# A nanobody against E. coli alpha-galactosidase

A histidine sits among glutamates on one helix of Escherichia coli alpha-galactosidase, next to a beta strand. This was the surface addressed by a 120-residue nanobody.

Target sequence: MMSAPKITFIGAGSTIFVKNILGDVFHREALKTAHIALMDIDPTRLEESHIVVRKLMDSAGASGKITCHTQQKEALQDADFVVVAFSDWRL

Starting nanobody: QVQLQESGGGLVQPGGSLRLSCAASGLTSGKYSTSWYRQAPGKERELVATTRPLKGITQYADSVKGRFTISRDNAKNTVSLQMNSLKPEDTAVYYCNLFLFTTTTAEEYWGQGTQVTVSS

Folding the sequences together gives this model.
């Protein structure tokens, strides 16, 4: 049994960007078990992003876990894919 | 390990009230967002109420505004959902969801759910 992929979003406080990318990701059945790691330096924005991503995953039938991170190193650990939001490129 | 236990569900007549509780064990320290979700048969799970302690606000689904109140007792590590003026469409399994921030990381925890049935 293959382990679930880890997809890390840098600048995840950009919730529209995260939502659009995850909508495309979950068209692929193999990615519906993915661990979604959300990284942003602002934990208040991560509270919002968690709600948005939870809703999206429930609607797509995705079963992976959601984690949030304010430190990039933790978010990137063991990531299989990394997505960076341009609006947060100052990171 | 953090564990969540819901209680307070049951059968109630339309117009009645119930108070759901979610007891958290295994919490150390940290701030956390708490939410209630519900899932009716054949429907996708929906958010009912959530706290956003870092923003200092609470939010409710439009279908329950004015009827439901989320509250929290930090001393007892419990979250409650007061449900008034219950309607048959509120029938669902209600889930407690906790999103616990440690210093740098947050992780999602779920309870097992409690059934609420609104019926004559």
């Amino acid at each position: 049994m293959m382990s679930a992929p880890k997809i890390t979003f840098i600048g995840a406080g950009s919730t529209i960007f995260v939502k659009n990318i995850l909508g495309d990701v979950f068209h692929r059945e193999a990615l519906k078990t993915a661990h979604i790691a959300l990284m942003d330096i602002d934990p208040t924005r991560l509270e919002e992003s968690h709600i948005v991503v939870r809703k999206l995953m429930d609607s797509a039938g995705a079963s992976g876990k959601i984690t949030c991170h304010t430190q990039q190193k933790e978010a990137l650990q063991d990531a299989d894919f990394v997505v960076v939001a341009f609006s947060d490129w100052r990171l | 390990q953090v564990q969540l236990q819901e209680s307070g569900g049951g059968l109630v007549q339309p117009g009645g009230s119930l108070r759901l509780s979610c007891a958290a064990s295994g919490l150390t320290s940290g701030k956390y967002s708490t939410s209630w979700y519900r899932q009716a048969p054949g429907k996708e799970r929906e958010l009912v109420a959530t706290t956003r302690p870092l923003k200092g606000i609470t939010q409710y689904a439009d279908s329950v505004k004015g009827r439901f109140t989320i509250s929290r007792d930090n001393a007892k590590n419990t979250v409650s959902l007061q449900m008034n003026s219950l309607k048959p469409e509120d029938t669902a399994v209600y889930y407690c969801n906790l999103f616990l921030f440690t210093t740098t990381t947050a992780e999602e925890y779920w309870g097992q759910g409690t059934q609420v049935t609104v019926s004559s």

Numbering runs sequentially along each chain, without an antibody scheme. All structures and binding changes here were computed by a prediction model, and none was measured.

In the starting model, the nanobody's CDR3 ran along the target strand at C68 and faced that histidine, H50. CDR2 met target P43, T44, E47 and E48, while the framework covered target R54, D58 and S59. Each candidate was compared with the parent sequence, meaning the best design up to that point.

## L54V

L54V was flagged for a large predicted loss of affinity. The CDR2 leucine had rested against target P43 and E47, with its backbone hydrogen bonded to E47. Valine gave no reliable pose, perhaps because its shorter, beta-branched side chain could not cover that patch.

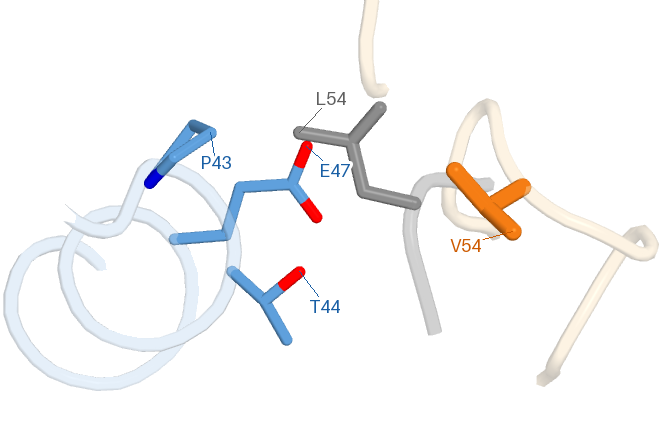
L54V near target P43, T44 and E47, with the old side chain gray, the new one orange and target residues blue. In every panel, a dashed line is a polar contact in that particular model; some don't hold up in repeat predictions, and the text doesn't count them.

## S35Y

After S35Y, predicted affinity fell far below the parent's. This CDR1 serine had only grazed target I51, and with tyrosine the model could not place the binder confidently. There was probably no room for a ring.

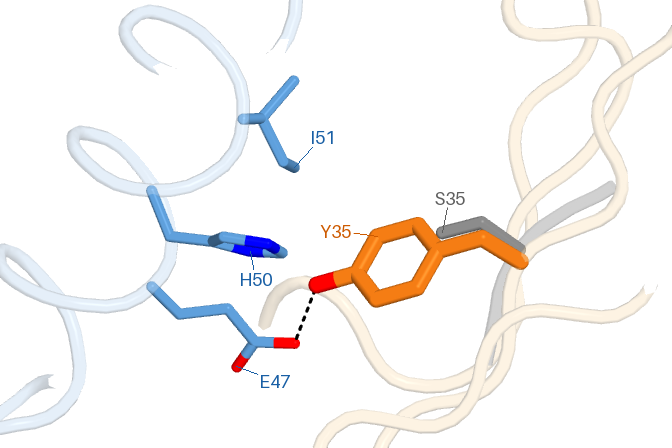
S35Y near target E47, H50 and I51.

## T104G

The binder bearing T104G outperformed the parent in the prediction and replaced it. Glycine gave up the CDR3 threonine's packing on target Q71 and hydrogen bond to E74, but kept the backbone pairing with target T70 and added another backbone bond to it. Binder T105 gained a hydrogen bond to target H69, and binder E108 settled against target H50, suggesting a better-seated loop.

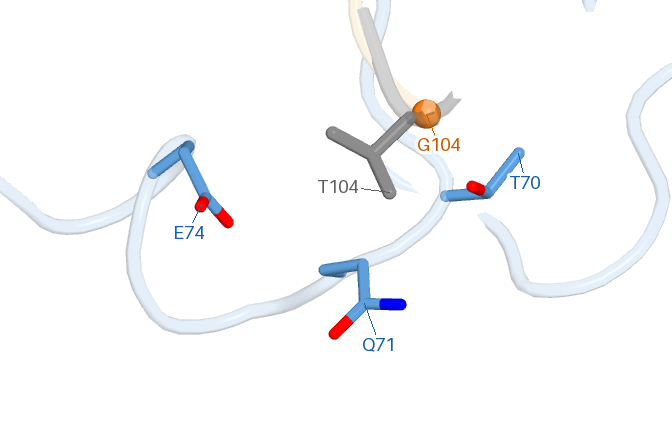
T104G near target T70, Q71 and E74.

## K55L

K55L registered as probably neutral for predicted affinity. Like lysine, leucine lay against target T44 and kept the CDR2 backbone bond to E47. Binder R52 lost its salt bridge to target E47 and its contact with I51, at no evident cost. The parent stayed.

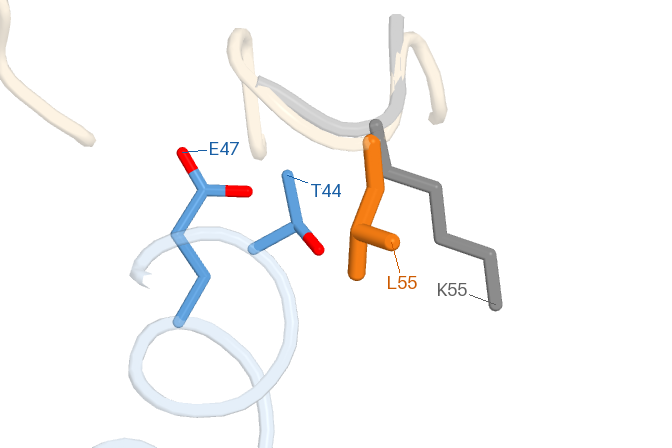
K55L near target T44 and E47.

## T105D

With T105D, the binder was expected to lose much of its affinity. Aspartate preserved the hydrogen bond to target H69 but pressed a negative charge against target E74, so repulsion is the likely cause. The salt bridge from binder R52 to target E47 also went, as did binder E108's packing on H50.

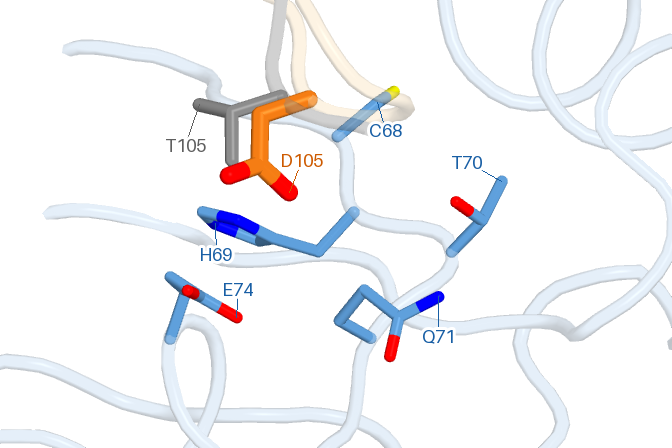
T105D near target H69, T70, Q71 and E74.

## F101Y/E108K

The F101Y/E108K candidate fell far short of the parent in predicted binding and had no dependable pose. In CDR3, F101 had contacted target P43, L46 and C68, while E108 had hydrogen bonded to target H50, lain against I66 and formed a salt bridge with R54. Lysine facing that arginine would be unfavorable, but this pair could not apportion the blame.

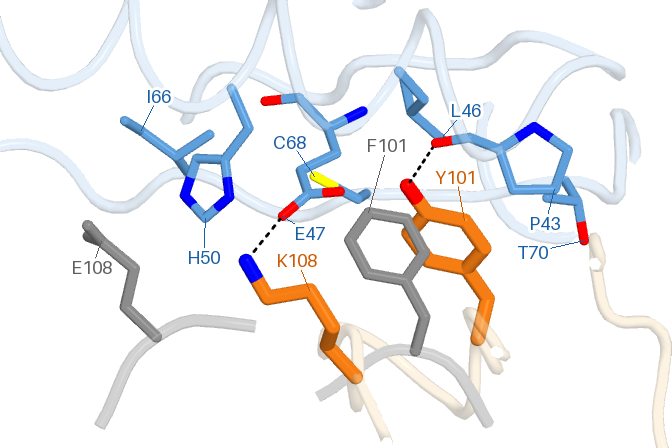
F101Y/E108K near target P43, L46, H50, I66 and C68.

## L54V/F99M

L54V/F99M drew a prediction of much weaker binding, again without a trustworthy pose. Binder L54 had covered target P43, T44 and E47, and F99 in CDR3 had covered target H50, T67 and C68. Since L54V had been similarly damaging alone, methionine's effect remained unknown.

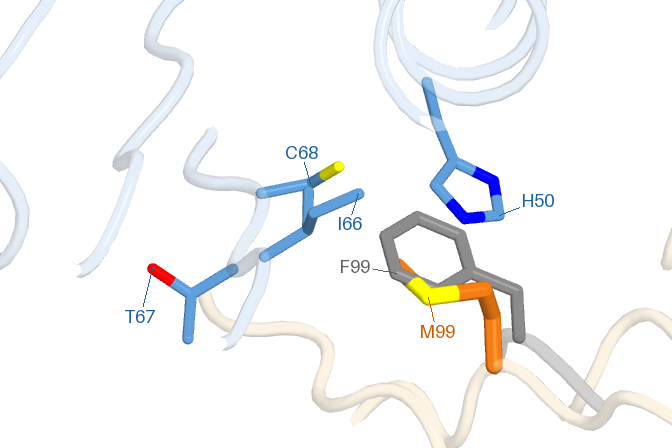
F99M near target H50, I66, T67 and C68.

## P53V

After P53V, modelled affinity rose, and this candidate became the parent, carrying T104G with it. The CDR2 proline had scarcely reached target E47, whereas valine made a backbone hydrogen bond to it. Proline lacks an amide hydrogen, so supplying one plausibly explains the gain, which came despite binder R52 losing its salt bridge to E47.

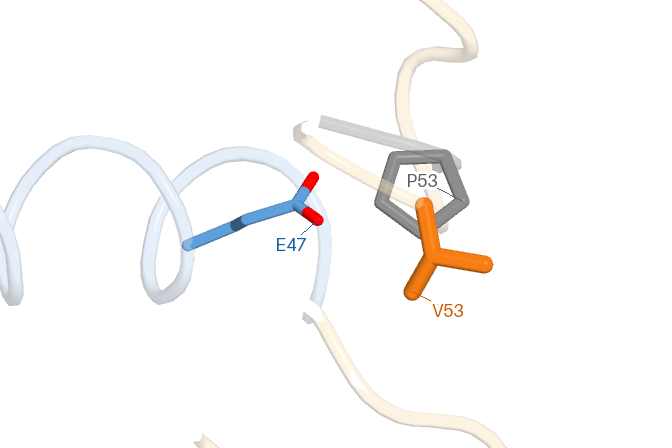
P53V near target E47.

## F101Y

The binder bearing F101Y alone was predicted to underperform the parent. Phenylalanine now rested on target E47, but tyrosine hardly met it, and binder E108 lost its packing on target H50 and I66. The added hydroxyl may have shifted CDR3.

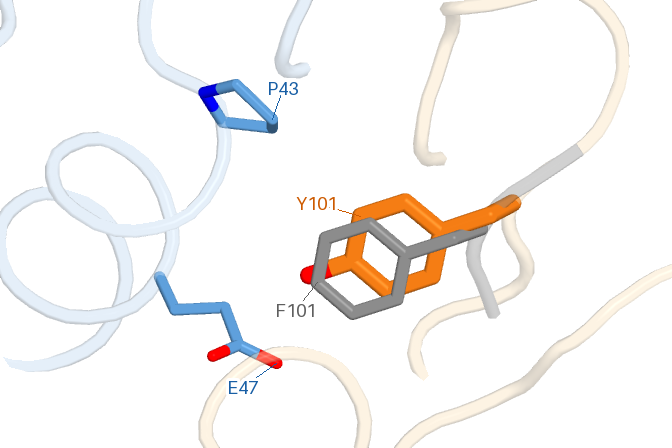
F101Y near target P43 and E47.

## E108Q

E108Q was flagged for a steep drop in predicted affinity, with no convincing pose. Glutamine has nearly the shape of glutamate and can still form hydrogen bonds, but cannot make the salt bridge to target R54. That points to a need for the negative charge.

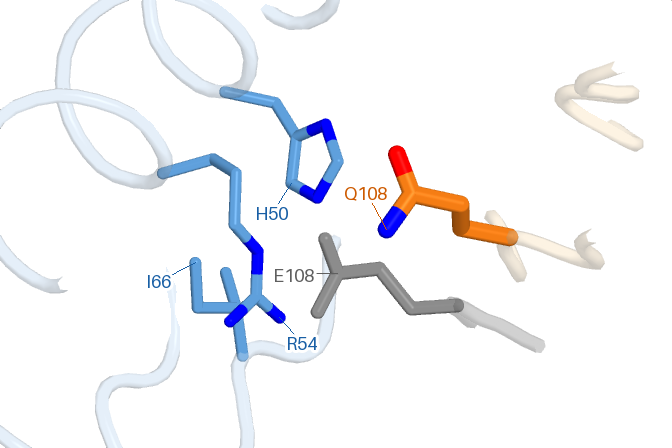
E108Q near target H50, R54 and I66.

## F99W

After F99W, computed binding was far weaker. Tryptophan kept the phenylalanine's contacts with target H50 and C68, reached I66 and T67, and hydrogen bonded to H50. However, binder E108 lost its packing on H50 and I66, so the larger ring seems to have gained ground at its neighbor's expense.

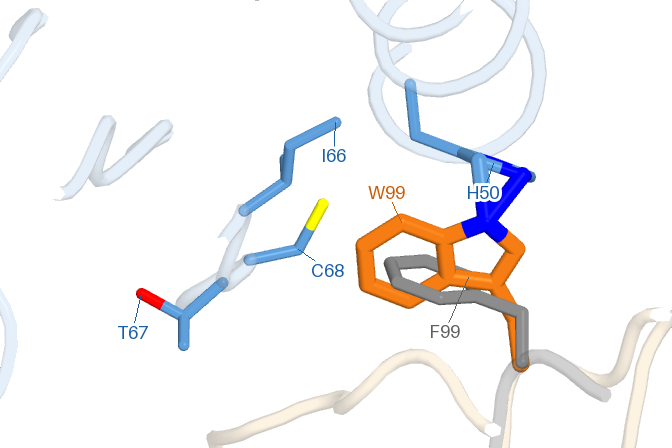
F99W near target H50, I66, T67 and C68.

## G30S/I57T

The G30S/I57T candidate bettered the parent in predicted binding, and both changes were carried forward. Neither position 30 in CDR1 nor 57 in CDR2 touched the target consistently, before or after. The contacts do not explain the gain, and neither change can be credited alone.

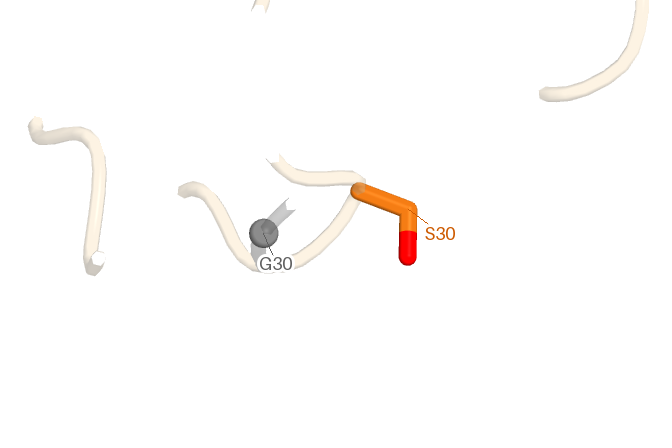
G30S, with no target residue close enough to be drawn.

## G104S

G104S came out as making little predicted difference, so glycine stayed. Serine retained the backbone pairing with target T70 and restored the Q71 and E74 contacts that threonine had made. The earlier gain may therefore have come from shedding threonine's branched bulk.

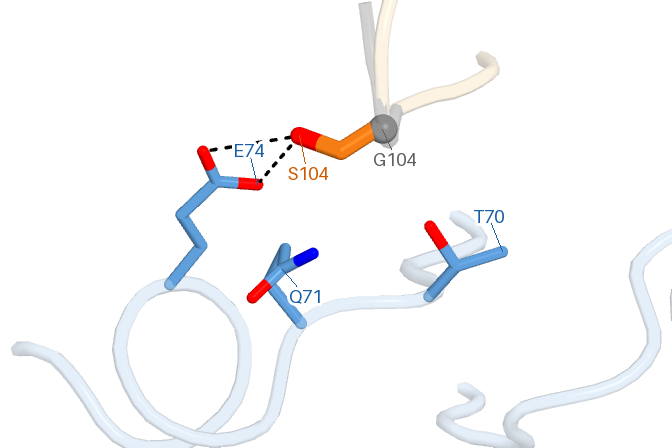
G104S near target T70, Q71 and E74.

## R52L

With R52L, expected affinity remained level with the parent's. Replacing this CDR2 arginine removed a salt bridge to target E48, but leucine lay against target E47 and I51, and binder K55 came to rest on E48. Packing may have offset the lost charge.

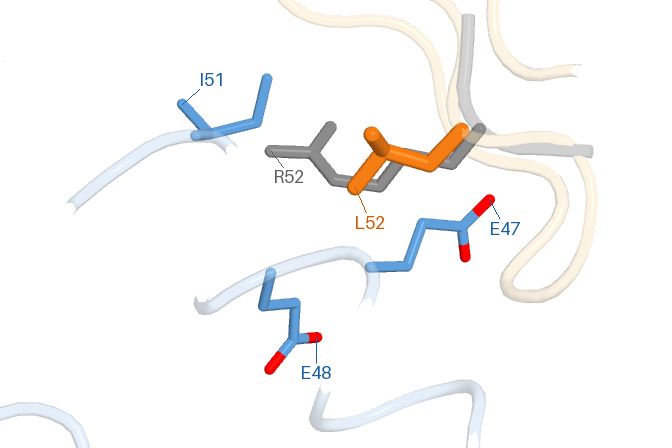
R52L near target E47, E48 and I51.

## R52K

The binder bearing R52K performed like the parent in the model. Lysine kept arginine's contacts with target E47 and E48, including the salt bridge, and also touched I51. With leucine equally acceptable, charge appeared optional here. Arginine was retained.

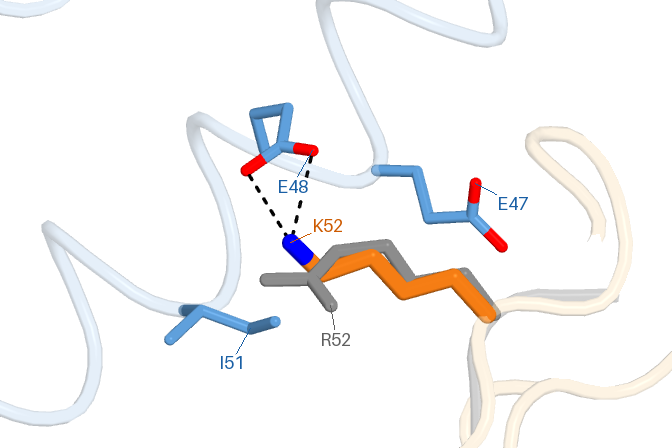
R52K near target E47, E48 and I51.

## S33L

S33L was marked as a large loss in predicted affinity. The CDR1 serine had hydrogen bonded to target E47, and leucine left the pose uncertain. It both removed the hydroxyl and put nonpolar bulk beside a carboxylate, and either could account for the result.

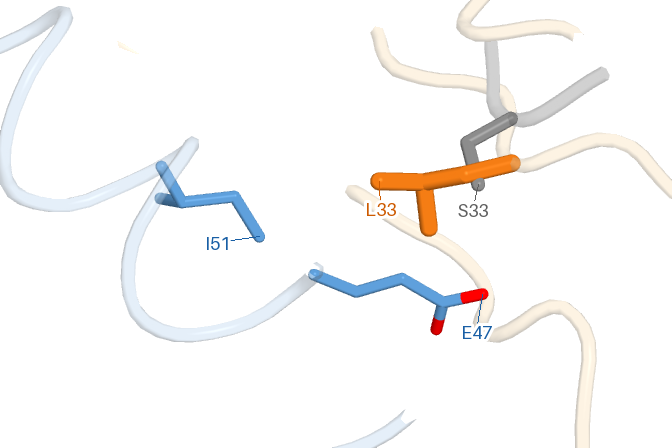
S33L near target E47 and I51.

## K55R

After K55R, predicted affinity was essentially unchanged, and lysine stayed. Arginine lay against target T44 and lacked the salt bridge lysine had been making to E48. The backbone bond to target E47 persisted, as it had with leucine, and probably mattered more than the side chain.

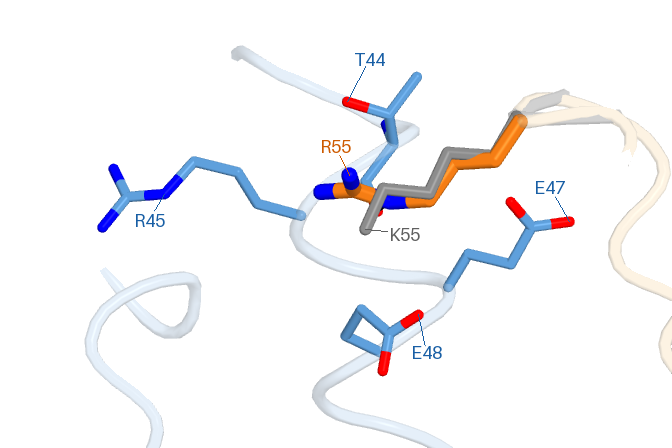
K55R near target T44, E47 and E48.

## R52H/T105Q

The R52H/T105Q candidate matched the parent in predicted binding and was not adopted. Histidine traded the contacts with target E48 for I51 while staying on E47, and glutamine exchanged a hydrogen bond to target E74 for packing on H69. Binder K55 gained contact with target T44, and binder F101 left target E47. The pair was tolerated, though opposing effects could have cancelled.

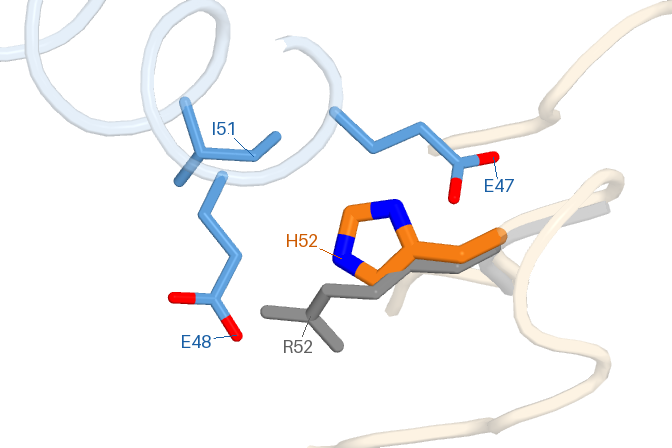
R52H near target E47, E48 and I51.

## E108D

E108D was flagged for weaker predicted binding, a milder loss than with glutamine. Aspartate held both the hydrogen bond to target H50 and the salt bridge to R54, but no longer reached I66. Charge seemed to come first, with glutamate's extra methylene completing the fit.

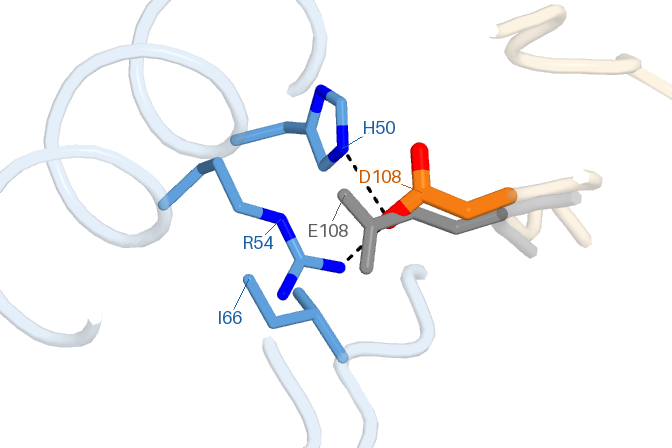
E108D near target H50, R54 and I66.

## What this target wants

The best design carried G30S/P53V/I57T/T104G. It had a confidently modelled interface and was predicted to bind far better than the start.

Final nanobody: QVQLQESGGGLVQPGGSLRLSCAASGLTSSKYSTSWYRQAPGKERELVATTRVLKGTTQYADSVKGRFTISRDNAKNTVSLQMNSLKPEDTAVYYCNLFLFTTGTAEEYWGQGTQVTVSS

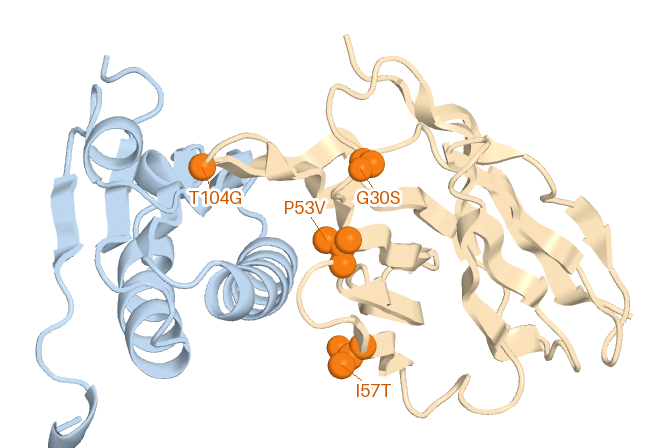
The whole final complex, with the target pale blue, the binder pale orange and side chains that differ from the start as orange spheres.

In CDR3, the predictions favor glutamate at 108, with the charge to pair with target R54 and the length to lie along H50 and I66. They prefer phenylalanine to tryptophan at 99 and to tyrosine at 101. Glycine or serine suits 104, whose backbone pairs with target T70 as binder A106's does with C68. Position 105 is best kept uncharged beside target E74.

Around target E47, the predictions favor a small hydroxyl side chain at binder 33, valine over proline at 53 and leucine at 54, with the CDR2 backbone supplying hydrogen bonds. Positions 52 and 55 accept charged or nonpolar residues. Binder Y37 and W110 against target R54, R45 against target D58, and E44 against target S59 complete the interface, but were never varied.

The predictions argue against bulk at binder 33 or 35, valine at 54, aspartate at 105, and anything that removes E108's charge or loosens its packing.